# Side-chain substitutions in a minibinder for 5-hydroxyisourate hydrolase

The target, 5-hydroxyisourate hydrolase, is an enzyme of uric acid breakdown. The site considered here comprises its C-terminal strands and tail, a segment near its N-terminus and a phenylalanine-bearing loop.

Target sequence: MISTHILDTNLGKPAAQVEVKLFHAATHELIATAITNQDGRVSDFGIKNLGKGAYQLEFEVAPYFSSQQIKTFFPRVCIQFFIEDTNQHYHIPLLISPFAYSTYRGS

Starting binder, 70 residues: RHRMVDPLAAPGPEEATVVTAEPKDDEQIRRYAESLLAELREFARRRNYDIRVVRDPRREIATVRLRRRN

Predicted structure:
Amino acid sequence: MISTHILDTNLGKPAAQVEVKLFHAATHELIATAITNQDGRVSDFGIKNLGKGAYQLEFEVAPYFSSQQIKTFFPRVCIQFFIEDTNQHYHIPLLISPFAYSTYRGS
Amino acid sequence: RHRMVDPLAAPGPEEATVVTAEPKDDEQIRRYAESLLAELREFARRRNYDIRVVRDPRREIATVRLRRRN
């Protein structure tokens, strides 16, 4: 239902071993946590049913950069999104560098 | 410096959000942010995107939103 892919644009490679947390946006209730694989991906969070509503992904980018002895401005990256069709797959890409990040949709 | 924003290459996305740091106490990072903003404005002009830039000095960031025109 929800997937993500993180690319480290500073090094030009996938960002592996990044902790990613999924929350309900309104309550900040933690729903799930996962860690990106060697391809920088989380394919799902092991969750069968999510209702309509607002959600937030939090990407723990600071530990990722600090493990490489690289300083970053962002302790974590937060991306909020709506789920409106509960039968749809939601893919949330993230591009990170120490001082900037981006996400996009529709290609 | 590498082409850090070139996930917007071809085909370009319908929408993108870019956040960059603009710390008060680091001129080099602010210059990096201005260079990135200039690149995003040129990309938007060349690829026919609407661009909106919102700066937030209290959070020390700039947020850029790009949306492809019809």

The binder's first strand pairs with the target backbone between F99 and G106, with helices and loops adding side-chain contacts. All structures and binding effects here are computed; no binder has been made or assayed. Each step modifies the parent, meaning the best design so far, and substitutions always refer to the binder.

## Step 1: V19L

The first variant, V19L, is predicted to bind far more loosely than the parent. In the first strand, V19 packs against target F74 and Y101 and pairs with the Y101 backbone. Leucine yields no reliable pose, suggesting that this position needs valine's compact, strand-favoring shape. The parent stays.

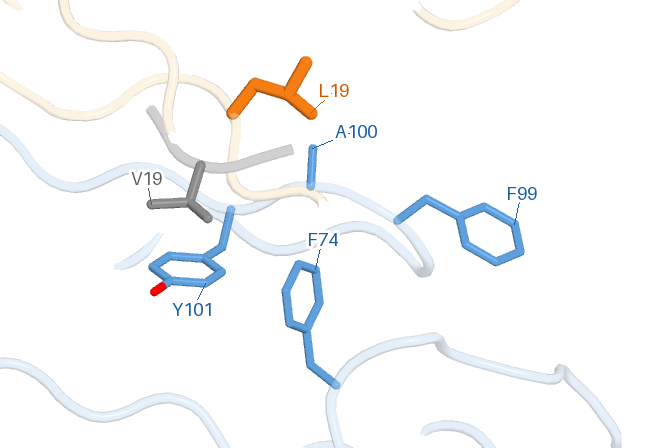
V19L overlaid on the parent's pose, with the old side chain gray, the new one orange, and target F74, F99, A100 and Y101 blue. The close-ups each come from a single predicted structure, whose polar contacts are dashed; only those that persist from model to model count as bonds in the text.

## Step 2: T17Q

The T17Q variant is modelled to associate much less readily and is discarded. This strand position keeps its backbone hydrogen bond to target T103, but the binder shifts. Its P7, P13 and E14 lose packing against target L95, Y104 and G106, respectively, while E14 gains target S107. Threonine's β-branch may help hold the strand in place.

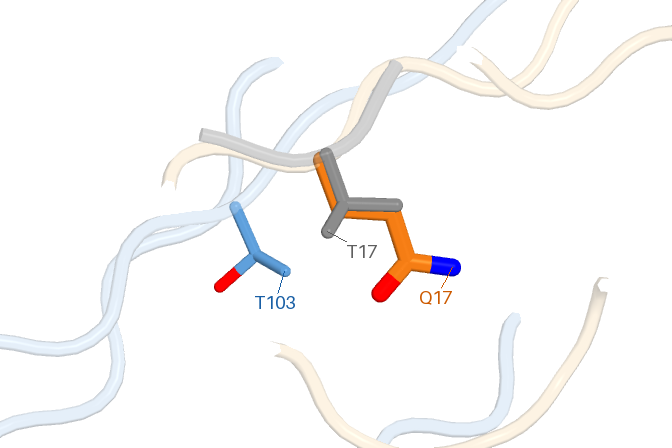
T17Q beside target T103.

## Step 3: E14D, T20I and P23V

Against the parent, E14D, T20I and P23V together give far worse predicted binding. D14 keeps the backbone bond to target R105 but trades G106 for a hydrogen bond to S107. I20 loses a hydrogen bond to target F99, loop residue V23 settles against target F73, and binder P7 leaves target L95. No single substitution can be blamed, and the set is dropped.

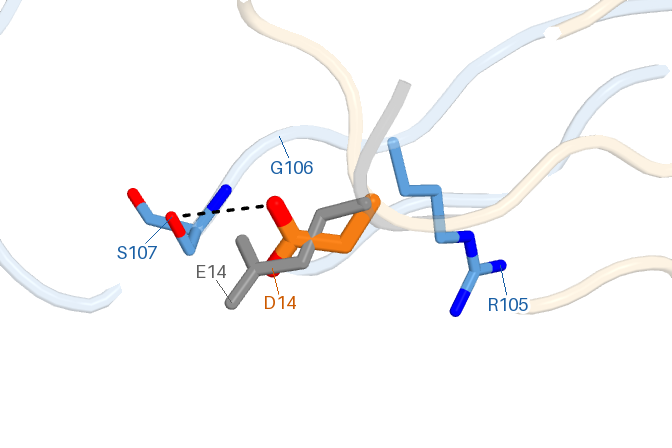
E14D with target R105, G106 and S107.

## Step 4: L36T

Computed binding for L36T is much weaker, so leucine stays. In the second helix, L36 only grazes target A100, and threonine makes no lasting contact. Binder P7 and E14 also lose packing against target L95 and G106. A polar residue less suited to helices may disturb the fold behind the interface.

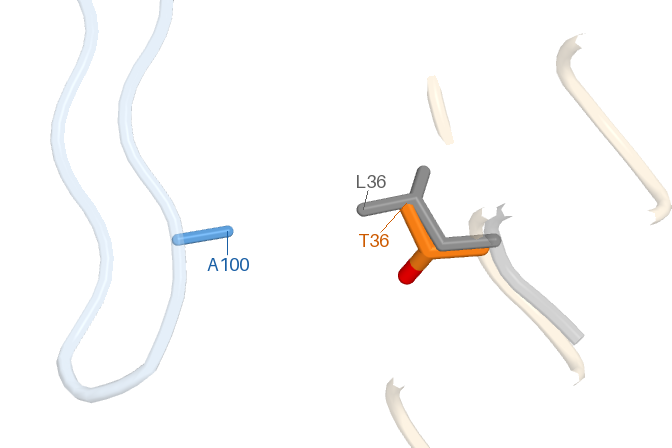
L36T near target A100.

## Step 5: H2S, E14L and R59M

In the model, H2S, E14L and R59M together appear to impair binding severely. In the parent, loop residues H2 and R59 brush target N10 and F73, respectively, while E14 pairs with target R105 and G106. The variant cannot be placed reliably, so the cause is unresolved, and it is set aside.

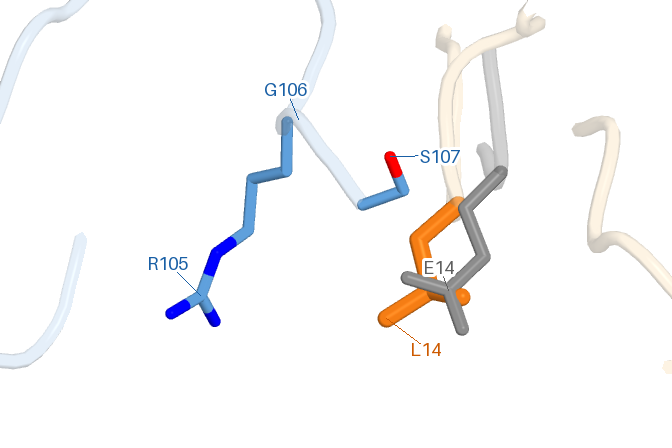
E14L with target R105, G106 and S107.

## Step 6: A16R

For A16R, predicted binding is sharply down. Both residues pack against target Y104 from the first strand, but arginine shifts the pose, perhaps through its bulk. Binder E14 loses its backbone bond to target R105 and its packing against G106, and binder P7 leaves target L95. Alanine stays.

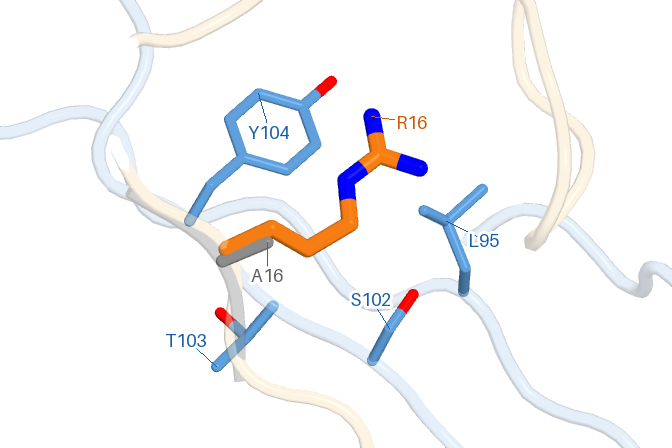
A16R among target L95, S102, T103 and Y104.

## Step 7: L36F

Next is L36F, predicted to be a far looser binder than the parent. The faint contact with target A100 disappears, which hardly explains so large an effect. Since threonine also fares badly, leucine may fit the binder's own core particularly well, and it is retained.

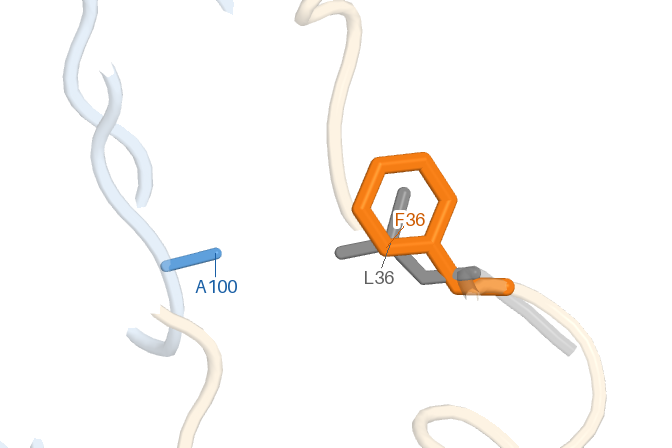
L36F near target A100.

## Step 8: V19R

The V19R variant is expected to associate far less readily and is not kept. Valine's contacts with target F74 and Y101 give way to no dependable pose. Leucine does likewise, so size or branching probably matters beyond any penalty for charge.

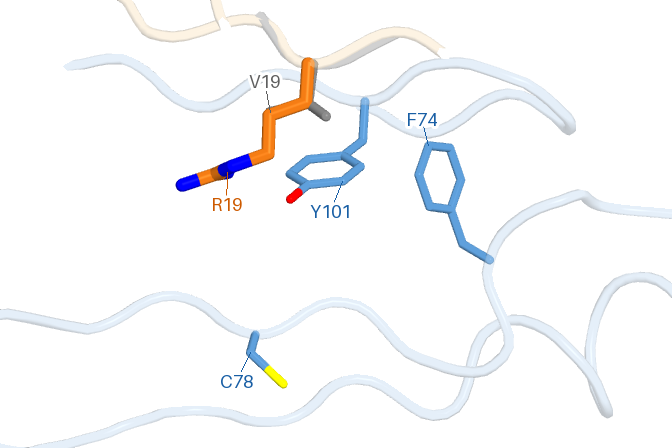
V19R overlaid on the parent's pose, with target F74, C78 and Y101.

## Step 9: T20I

Relative to the parent, T20I gives better predicted binding. T20 hydrogen-bonds to the backbone of target F99, whereas isoleucine only skims F99 and A100, and binder P7 loses target L95. These contacts do not explain the gain, though isoleucine may help by keeping a β-branch in the strand while adding nonpolar surface. This variant becomes the parent.

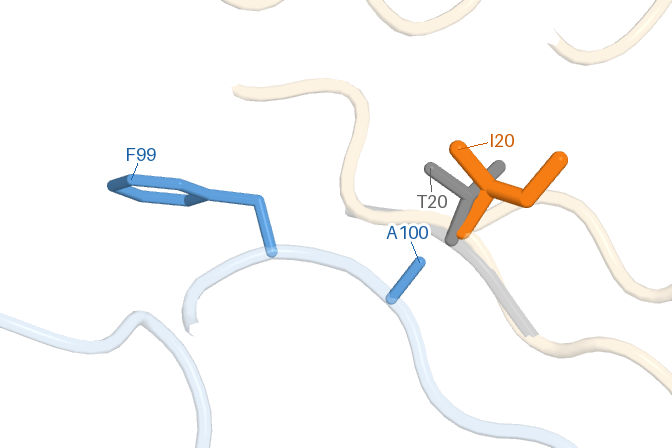
T20I beside target F99 and A100.

## Step 10: E14D

Computed binding for E14D alone is weaker. In the new parent, E14 lightly touches target R105, G106 and S107. Aspartate bonds to the R105 backbone and to S107, so added hydrogen bonds need not mean a better design. Its poor strand propensity may outweigh them, and may also contribute in step 3. Glutamate stays.

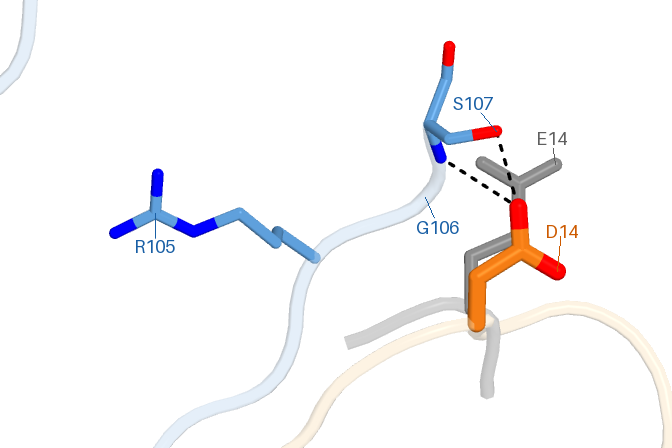
E14D beside target R105, G106 and S107.

## Step 11: E14L

E14L appears to have little effect on predicted binding, and the parent stands. Leucine replaces glutamate's light contacts with a backbone bond to target R105 and packing against G106. The negative charge seems dispensable, and E14L alone is unlikely to explain step 5.

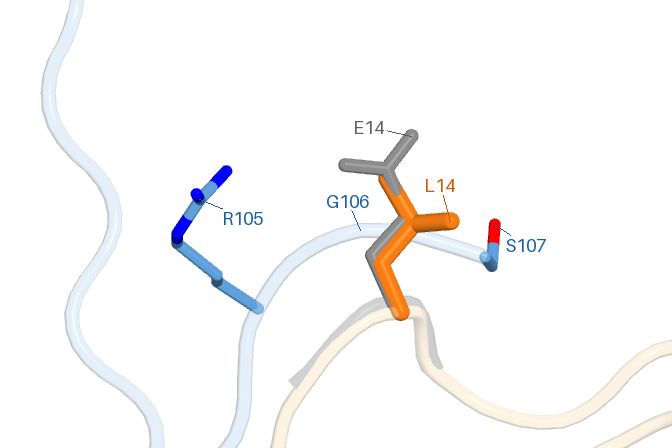
E14L beside target R105, G106 and S107.

## Step 12: H2M, R3M and P11A

For H2M, R3M and P11A together, predicted binding is up. Where H2 rests against target G12, methionine also reaches L7 and T9. In the first helix, A11 gains packing against target Y104 that proline lacks. Position 3 makes no stable contact either way. The added packing plausibly helps, though credit cannot be divided. All three are carried forward.

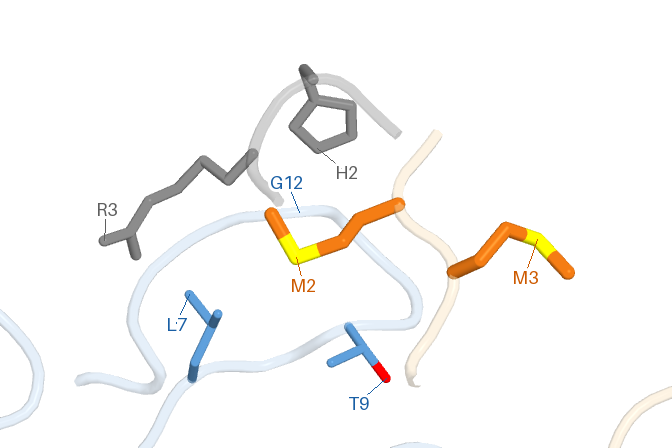
H2M and R3M with target L7, T9 and G12, the old binder overlaid on the new pose.

## Step 13: M3R

The reversion M3R gives a binder predicted to be tighter than the parent. Neither loop residue holds a target contact, so the cause is unclear; arginine may simply suit an exposed position. The previous gain evidently comes from H2M, P11A or both. This variant is the new parent.

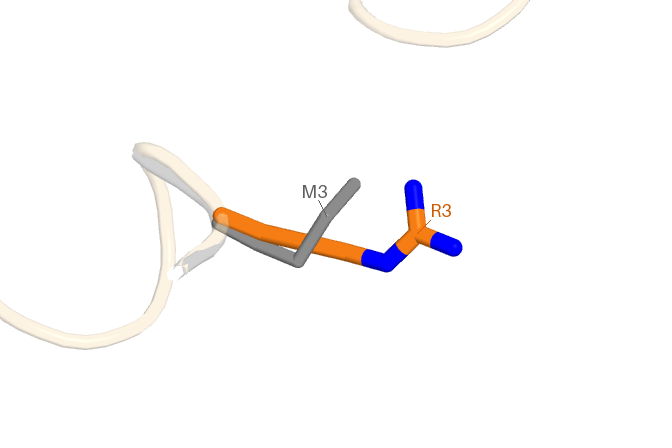
M3R, with no target residue close enough to draw.

## Step 14: R68V

The R68V variant is modelled to associate much less readily. In the third strand, R68 grazes target G106, and valine loses that touch. Elsewhere, binder M2 loses target L7 and G12, and binder M4 loses target L95, suggesting an indirect effect on how the binder sits. Arginine stays.

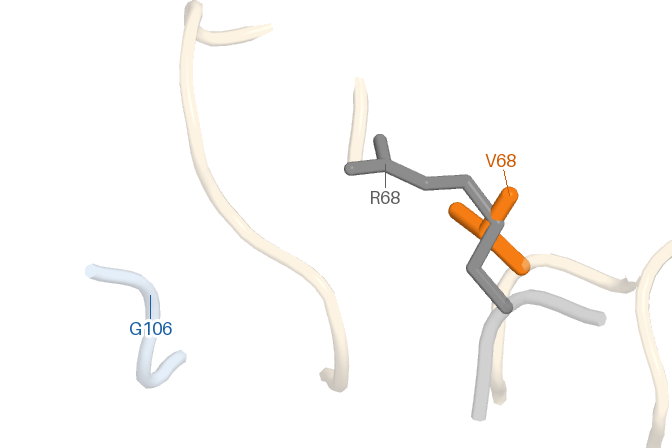
R68V near target G106.

## Step 15: M2I

Compared with the parent, M2I is about equivalent in predicted binding. Isoleucine preserves the packing against target L7, T9 and G12 and adds a backbone bond to T9. Either hydrophobic side chain seems to serve this patch, and the parent keeps methionine.

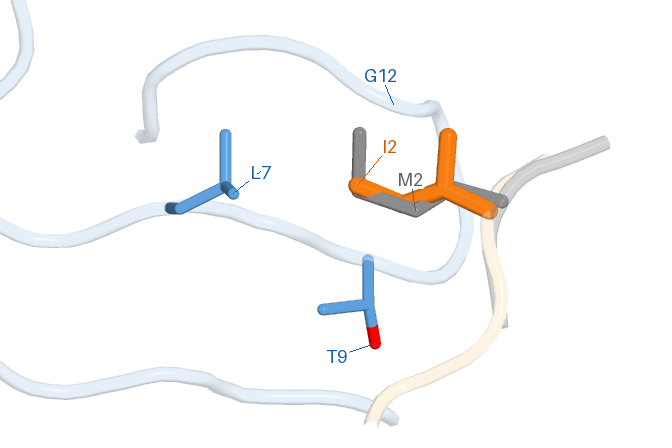
M2I with target L7, T9 and G12.

## Step 16: L8T

Computed binding for L8T is weaker, so leucine stays. From the first helix, L8 covers target L95 and Y104, while threonine holds neither, probably being too short and polar. Binder M4 gains contacts with target T9 and S102, but binder P7, A11 and T17 lose theirs with target L7, Y104 and S102, respectively.

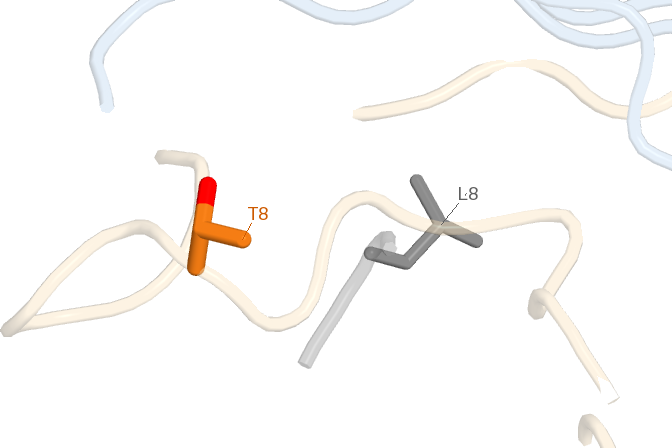
L8T, with the old binder overlaid on the new pose and no target residue close enough to draw.

## Step 17: M4I, A21L and E60L

M4I, A21L and E60L together appear to impair predicted binding greatly. In the parent, helix residue M4 lies against target L95, I96 and A100 through S102. Strand residues A21 and E60 both meet target F73, and A21 also packs and pairs with target F99. The variant has no trustworthy pose and is dropped. Crowding is possible, but no substitution is isolated.

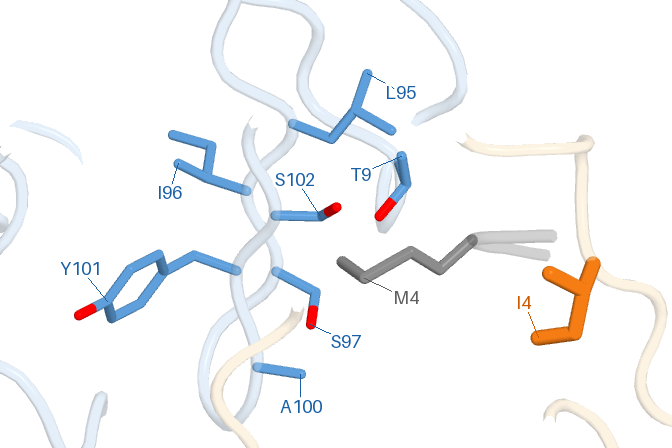
M4I overlaid on the parent's pose, with target T9, L95, I96, S97, A100, Y101 and S102.

## What the target wants

The best design comes from step 13. It carries H2M, P11A and T20I and is predicted to bind far better than the start.

Final sequence: RMRMVDPLAAAGPEEATVVIAEPKDDEQIRRYAESLLAELREFARRRNYDIRVVRDPRREIATVRLRRRN

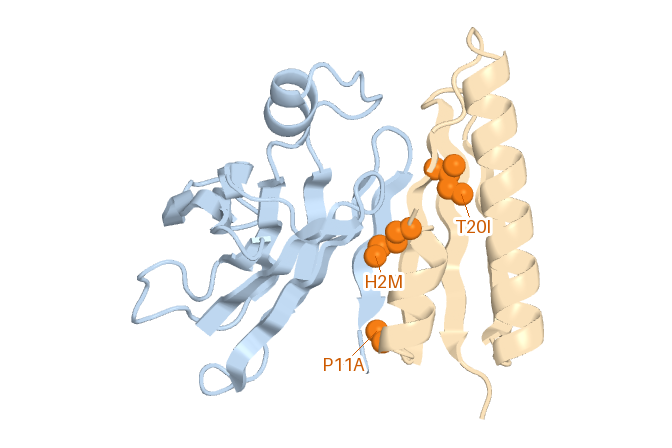
The final complex, with the target pale blue, the binder pale orange and side chains that differ from the start as orange spheres.

The predictions favor a binder strand, E14 through A21, that pairs with the target backbone and carries mostly compact side chains. Among the residues tried, they prefer alanine at 16 against target Y104, valine at 19 against target F74 and Y101, and β-branched threonine at 17 and isoleucine at 20. Position 14 accepts glutamate or leucine more readily than aspartate.

Around this strand they favor nonpolar packing: methionine or isoleucine at 2 against target L7, T9 and G12, and leucine at 8 against target L95 and Y104. Binder M4, P7, A11 and P13 extend this surface, while binder A21, I29, Y32, E60 and I61 cover target F73 and F99, although their individual contributions are untested.

The predictions also argue for keeping binder R3, L36 and R68 despite their scant target contact. They disfavor longer side chains at 16, 17 and 19, and threonine in place of the helical leucines at 8 and 36.